Designing a minibinder against a Bacillales tail terminator

This site on the Bacillales tail terminator poses a mixed chemical problem: its strands and loops expose aromatic rings alongside charged side chains and backbone polar groups. A binder must cover the greasy surfaces while replacing the hydrogen bonds that polar groups make with water.

Target sequence: MLANDLITYLTDAGFSVFPDPNFIPAELPESKLPCLFIFGTGGYAPHEYVPTERPTFQIIVKGKSYKALPENMAGAESLAKQLIKLLHRRSNYMAGSTHVFTSAAVQSSPIPLGLDDQDRPMYSTNFVFYVKEEQLP

Starting binder, a helical protein of 92 residues: MSAKEKLKKVFKNYNDGKASEKDLEEYAKIMVFFYKHYKVFKLGVKEFMKDGFSKKEAIIMVGMAILNSGKDPDEYLESVGFLKKLKKKNNN

In silico complex, binder last:
Amino acid sequence: MLANDLITYLTDAGFSVFPDPNFIPAELPESKLPCLFIFGTGGYAPHEYVPTERPTFQIIVKGKSYKALPENMAGAESLAKQLIKLLHRRSNYMAGSTHVFTSAAVQSSPIPLGLDDQDRPMYSTNFVFYVKEEQLP
Amino acid sequence: MSAKEKLKKVFKNYNDGKASEKDLEEYAKIMVFFYKHYKVFKLGVKEFMKDGFSKKEAIIMVGMAILNSGKDPDEYLESVGFLKKLKKKNNN
């Protein structure tokens, strides 16, 4: 499972997702926020007895400036909670070309990361995915 | 229709969102059979349960993992059991 598979899935689900994985751009216009940023975090060892791989991803939510509107803090948190509700125990779905047997949230609630240097709130969510073990040709 | 053909049909219907209540009951019965008859299946169930799934969820998921990999369940479960026996002998 690639980070681009998860980007495709969340984009198709109606979220605003940054198209490139594994970084947050230094300059991002306010009109593009709130936005999701997808990071690959490796995963756990494959299961020993069943053909299952367990990749993990971090999804960071960045909201509009808190100085512009204080409610943007709660808005970013709410969006991160929607990700947890969407992905936690979701079963039998396609993320891009990857068949996901199920996915699970690592945390019940988003992890607050505070504000960036433009007073934009950030929240971290983490997920484990259960996918078929990749076979060599 | 053989048991293997029936399982493939129920699995396809489940993946397509077309599974009837009867299809789901049939799938569950077949997975419980594999759970009871294969030690490797029980070990796979324990792996999912360590991940926080219930026993019922884990039984369904072990079946899904094997079938989604395009593997015949009997052949897969027997082959993994044999390889694990060889590993234990060599480590001792």

All structures and binding outcomes here are computed, not measured. Each variant makes substitutions in the binder's parent sequence, meaning the best design so far, and is compared with it.

1. Problem: Glu47 hydrogen-bonds to the backbone of target Glu48 and Tyr49, while Phe48 lies against target His47, Val50, Thr52 and Tyr130. Does changing Glu47 to Gln and Phe48 to Asn reduce affinity? Solution: Yes, predicted affinity falls sharply. No reliable complex emerges, and the lost charge and lost ring could each contribute.

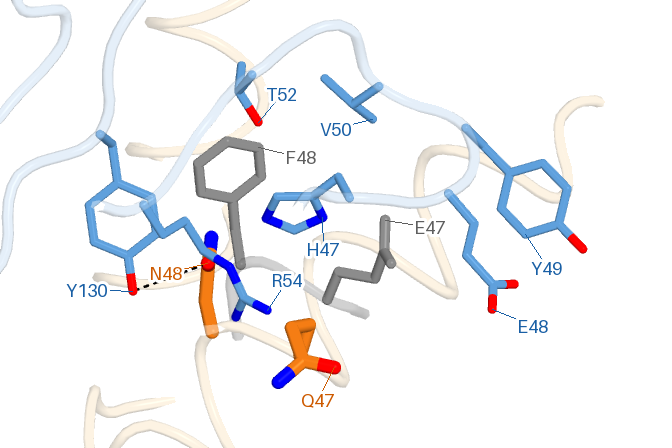
Glu47 to Gln and Phe48 to Asn near target His47, Tyr49 and Tyr130, with old side chains gray, new ones orange and target residues blue. Throughout, dashed lines are the polar contacts of just the one model drawn; the discussion ignores those that don't recur across predictions.

2. Problem: Glu47 holds the target loop's backbone; Asp51 pairs with target Arg54 and hydrogen-bonds to target His47 and Tyr130. What is expected from Glu47 to Asp with Asp51 to Lys? Solution: Binding is likely much impaired. The binder's placement is uncertain, but lysine beside arginine plausibly turns attraction into repulsion.

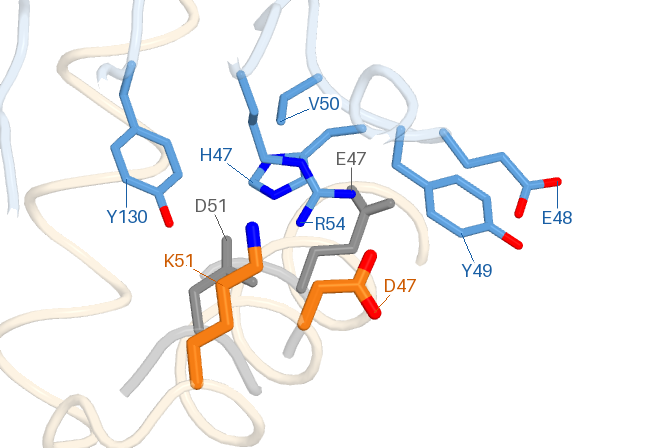
Glu47 to Asp and Asp51 to Lys, laid onto the parent's pose near target His47, Arg54 and Tyr130.

3. Problem: Phe53 covers target Thr102 and Tyr130, and Glu57 forms a salt bridge with target Arg89. Would Phe53 to Thr with Glu57 to Tyr keep, gain or lose binding? Solution: A large loss is predicted. No dependable binding mode appears, perhaps because aromatic packing and a charge pair disappear together.

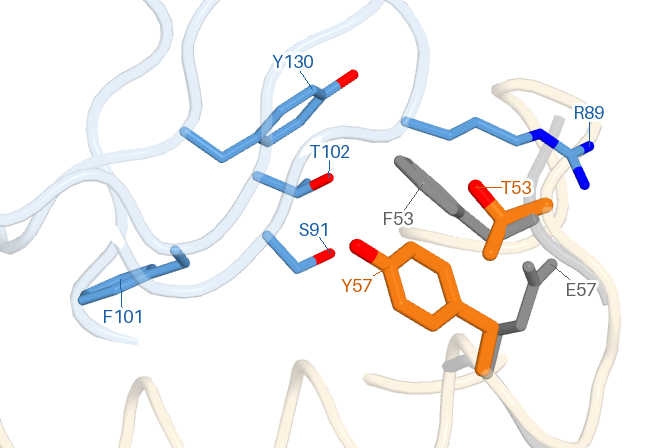
Phe53 to Thr and Glu57 to Tyr, overlaid on the parent's pose near target Arg89, Thr102 and Tyr130.

4. Problem: Asn15 grazes target Asn92 and His99, while Glu47 grips the target loop. Is binding enhanced by Asn15 to Asp with Glu47 to Lys? Solution: No, predicted binding is greatly diminished. The geometry is unresolved, though lysine's side chain cannot accept backbone hydrogen bonds as glutamate does.

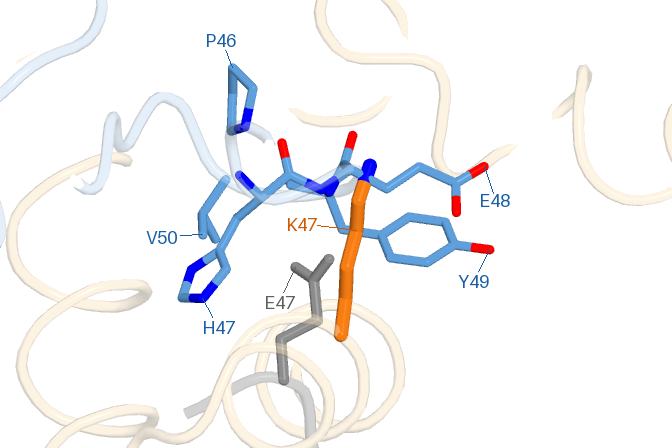
Glu47 to Lys, superposed on the parent's pose beside target His47, Glu48 and Tyr49.

5. Problem: Asn15 sits at the interface edge, and Met61 touches target Thr102. Does Asn15 to Val with Met61 to Phe reduce affinity? Solution: No, predicted affinity rises greatly, and this becomes the parent sequence. Val15 meets target His99, and Phe61 spreads over target Ser91, Phe101 and Thr102. Binder Gly52 gains a backbone hydrogen bond to target Arg89, and Met64 reaches target Asn92 and His99. Better coverage of the strands probably outweighs some lost loop packing, though neither substitution is tested alone.

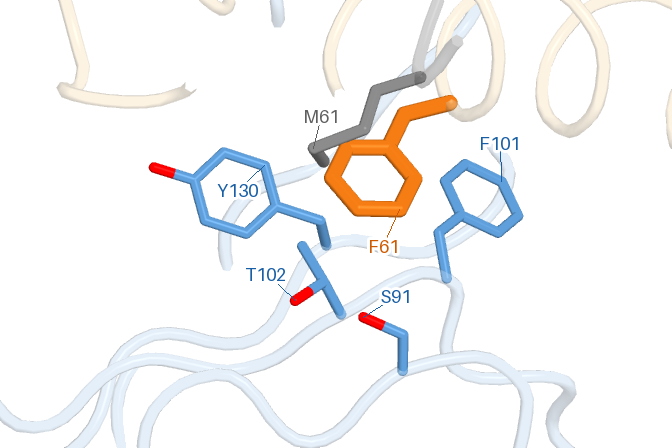
Met61 to Phe beside target Ser91, Phe101 and Thr102.

6. Problem: Leu43 rests on target Tyr49, and Tyr76 on target Pro51. What is expected from Leu43 to Phe with Tyr76 to Glu? Solution: Binding is likely much impaired. Phe43 still meets target Tyr49, but Glu76 finds no lasting partner, suggesting a cost to removing the ring from the proline.

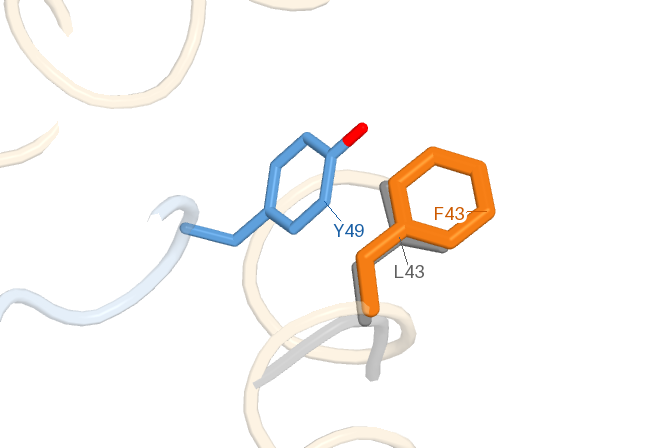
Leu43 to Phe beside target Tyr49.

7. Problem: Phe11 brushes target His99, while Phe48 contacts target His47, Thr52 and Tyr130. Would Phe11 to Trp with Phe48 to Leu keep, gain or lose binding? Solution: It is likely to lose binding. Trp11 makes no consistent contact, and Leu48 shifts to target Val50. Leucine may be too small to span the ring's former partners.

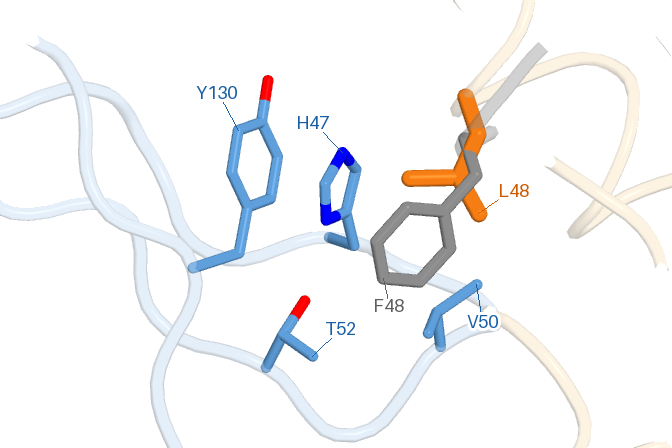
Phe48 to Leu among target His47, Val50, Thr52 and Tyr130.

8. Problem: Phe53 touches target Arg89, Thr102 and Tyr130; Ile66 touches target Val50. Is binding enhanced by Phe53 to Leu with Ile66 to Leu? Solution: No, it is predicted to be greatly diminished. No convincing complex forms, hinting that shape matters beyond hydrophobicity at one or both positions.

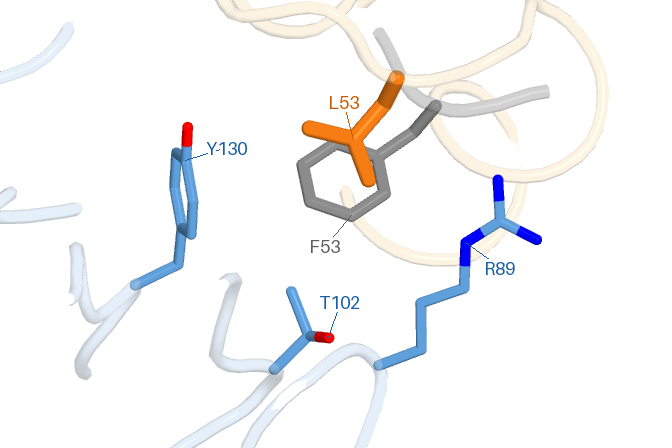
Phe53 to Leu near target Arg89, Thr102 and Tyr130.

9. Problem: Phe48 bridges target His47, Thr52 and Tyr130, and Glu57 pairs with target Arg89. Does Phe48 to Leu with Glu57 to Thr reduce affinity? Solution: Yes, computed affinity drops steeply. Leu48 retains only target Tyr130. Target Arg89 loses both its salt bridge and its bond to binder Gly52, which probably compounds the poorer packing.

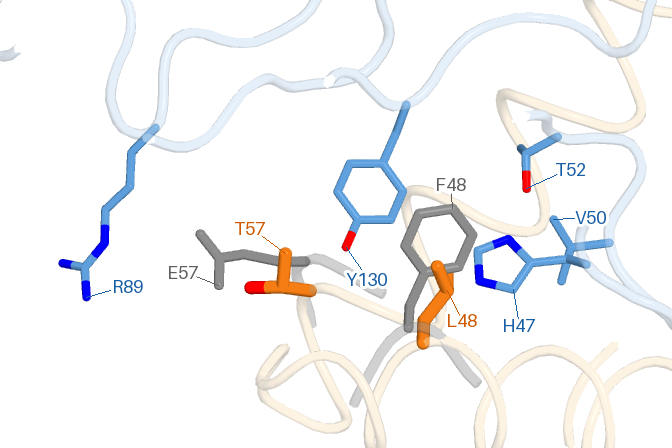
Phe48 to Leu and Glu57 to Thr near target His47, Arg89 and Tyr130.

10. Problem: Phe48 adjoins target His47 and Tyr130; Asn68 hydrogen-bonds to target His99 and touches target Lys132. What is expected from Phe48 to Asn with Asn68 to Gln? Solution: Binding is likely severely impaired. Without a trustworthy structure, lost aromatic packing and an overlong amide remain only possible explanations.

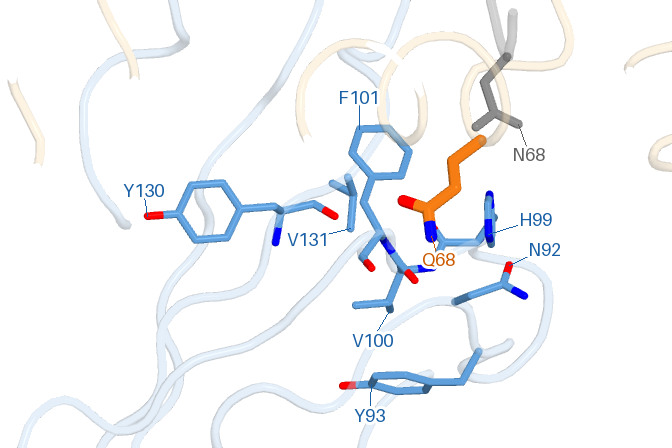
Asn68 to Gln, laid onto the parent's pose near target His99 and Phe101.

11. Problem: Glu47 bonds to the target loop despite the nearby negative charge of target Glu48; Met64 covers target Asn92, His99 and Phe101. Would Glu47 to Asp with Met64 to Gln keep, gain or lose binding? Solution: A heavy loss is expected. The binder cannot be placed reliably; a shorter acid and a more polar packing residue may both hurt.

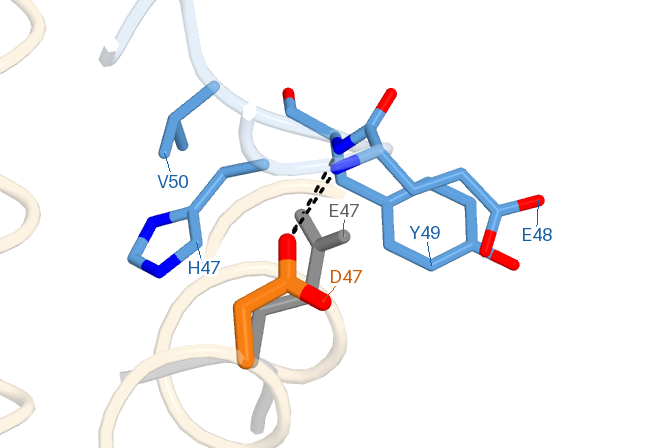
Glu47 to Asp beside target His47, Glu48 and Tyr49.

12. Problem: Phe48 meets target His47, Thr52 and Tyr130, and the Gly52 backbone bonds to target Arg89. Is binding enhanced by Phe48 to Ile with Gly52 to Phe? Solution: No, modelled binding is diminished. Phe52 keeps the backbone bond and reaches target Ala104 and Tyr130, while Ile48 touches target His47 and Val50. The added ring apparently fails to offset packing lost at position 48 and elsewhere.

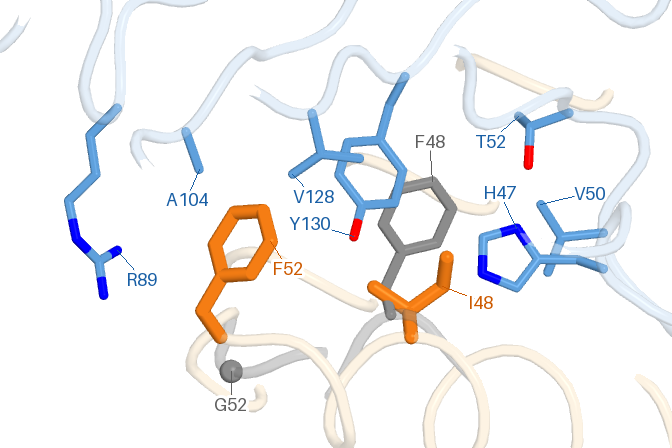
Phe48 to Ile and Gly52 to Phe near target His47, Arg89, Ala104 and Tyr130.

13. Problem: Leu43 and Glu47 both contact target Tyr49, the latter also bonding to its backbone. Does Leu43 to Arg with Glu47 to Leu reduce affinity? Solution: Yes, the predicted reduction is large. No clear arrangement emerges, possibly because leucine leaves the loop's backbone without a polar partner.

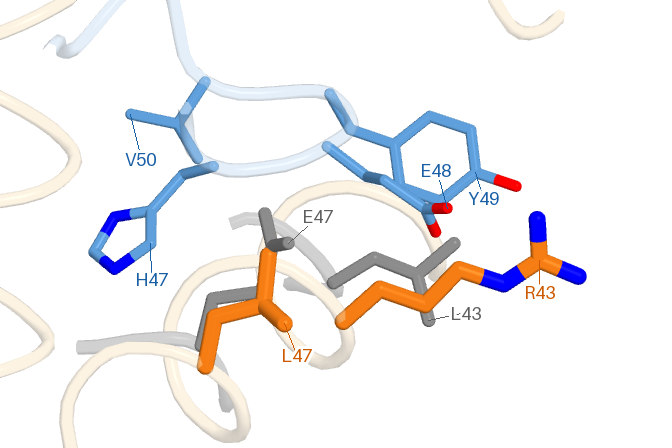
Leu43 to Arg and Glu47 to Leu beside target Glu48 and Tyr49.

14. Problem: Phe48 lies on target His47, Thr52 and Tyr130; Ser69 skims target Pro51 and Lys132. What is expected from Phe48 to Met with Ser69 to Ala? Solution: Binding is likely much impaired. Met48 retains target His47 and Tyr130, and Ala69 meets target Pro51. Contacts with target Arg89, Ser91 and Asn92 lapse while others form, so the size of the loss is not well explained.

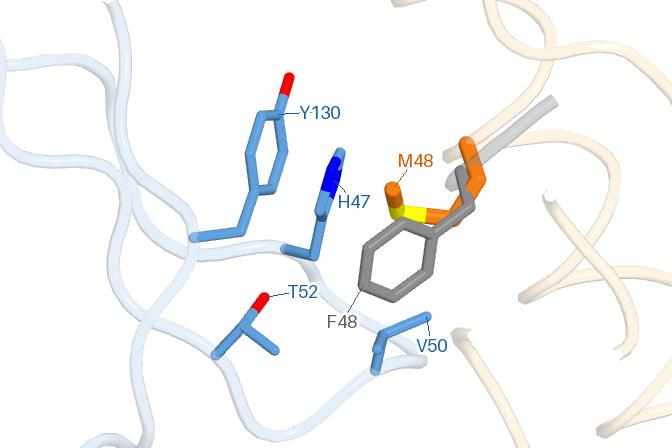
Phe48 to Met among target His47, Thr52 and Tyr130.

15. Problem: Phe61 covers target Ser91, Phe101 and Thr102; Ala65 nestles against target Val50, Pro51 and Phe101. Would Phe61 to Met with Ala65 to Phe keep, gain or lose binding? Solution: A loss is likely. Phe65 reaches widely, as far as target Tyr130 and Lys132, but Met61 gives up target Ser91, and binder Met64 and Asn68 lose their interactions with target His99. The bulky ring may prop the helix away.

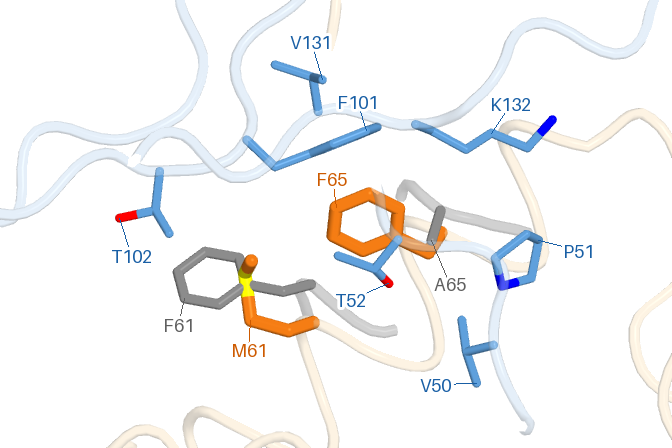
Phe61 to Met and Ala65 to Phe near target Val50, Phe101 and Thr102.

16. Problem: Glu21 has no persistent target contact, whereas Glu47 lies along target His47, Glu48 and Tyr49. Is binding enhanced by Glu21 to Asp with Glu47 to Asp? Solution: No, predicted binding is greatly diminished. Asp21 stays out of contact; Asp47 keeps the backbone hydrogen bonds but packs only against target His47. Glutamate's extra methylene probably matters, although an indirect effect of Asp21 remains possible.

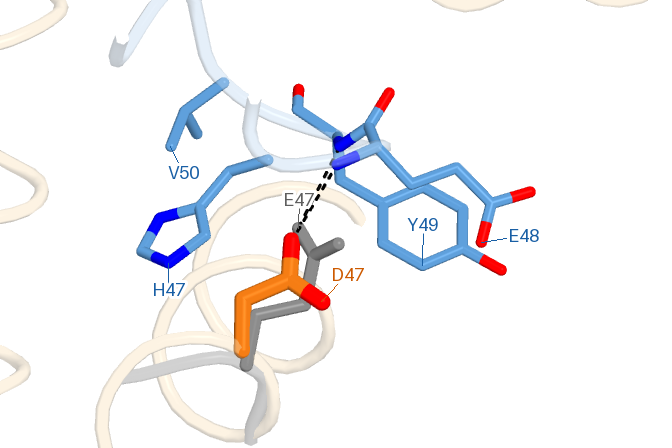
Glu47 to Asp near target His47, Glu48, Tyr49 and Val50.

17. Problem: Phe53 contacts target Arg89, Thr102 and Tyr130; Lys84 pairs with target Glu48 and touches target Tyr49. Does Phe53 to Tyr with Lys84 to Leu reduce affinity? Solution: No, predicted affinity rises, and both substitutions enter the parent sequence. Tyr53 keeps its ring against target Thr102 and Tyr130 and adds a hydrogen bond to that threonine. Leu84 gives up the salt bridge but still touches target Tyr49. The new hydroxyl, the nonpolar leucine or both may account for the gain.

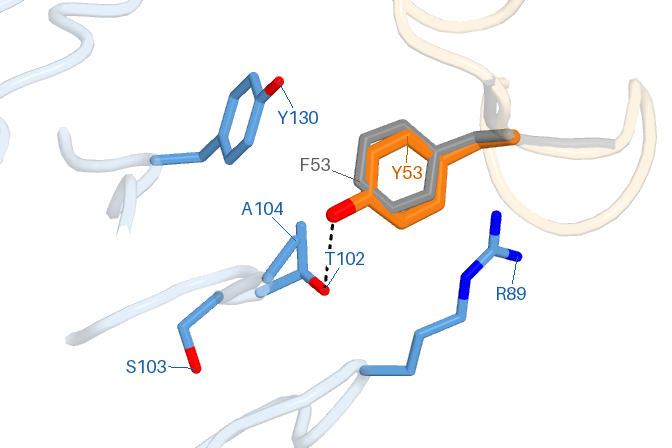
Phe53 to Tyr near target Arg89, Thr102 and Tyr130.

The best design overall is variant 17, carrying Asn15 to Val, Phe53 to Tyr, Met61 to Phe and Lys84 to Leu. It is predicted to bind far better than the start, with a confidently modelled interface.

Final sequence: MSAKEKLKKVFKNYVDGKASEKDLEEYAKIMVFFYKHYKVFKLGVKEFMKDGYSKKEAIIFVGMAILNSGKDPDEYLESVGFLLKLKKKNNN

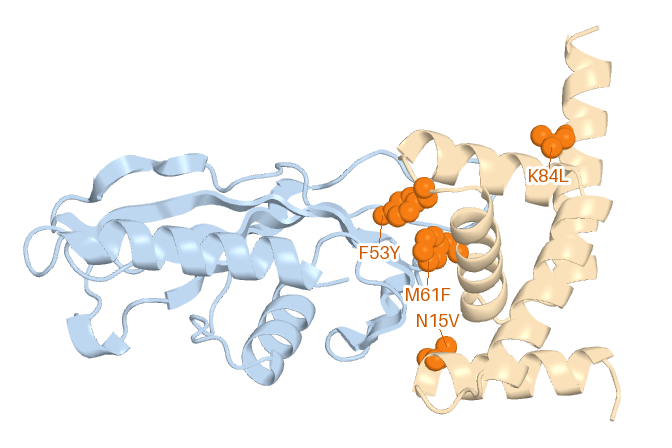
The final complex, with the target pale blue, the binder pale orange and side chains that differ from the start as orange spheres.

The predictions favor a binder with Glu47 reaching along the target loop's backbone, and with Asp51 and Glu57 facing target Arg54 and Arg89. Around target Tyr130 they favor aromatic rings, Phe48 and Tyr53. Over the target strands, the preferred design places nonpolar Val15, Phe61 and Met64, a small Ala65 and a hydrogen-bonding Asn68. Binder Leu43, Leu84 and Tyr76 cover target Tyr49 and Pro51.

They argue against replacing binder Glu47 or Phe48, even conservatively, removing the ring at 53 or 76, giving up the acids that face arginines, or crowding position 65. Because substitutions come in pairs, these preferences are inferences, best supported at binder positions 47 and 48, where every variant that alters either is predicted to bind less well.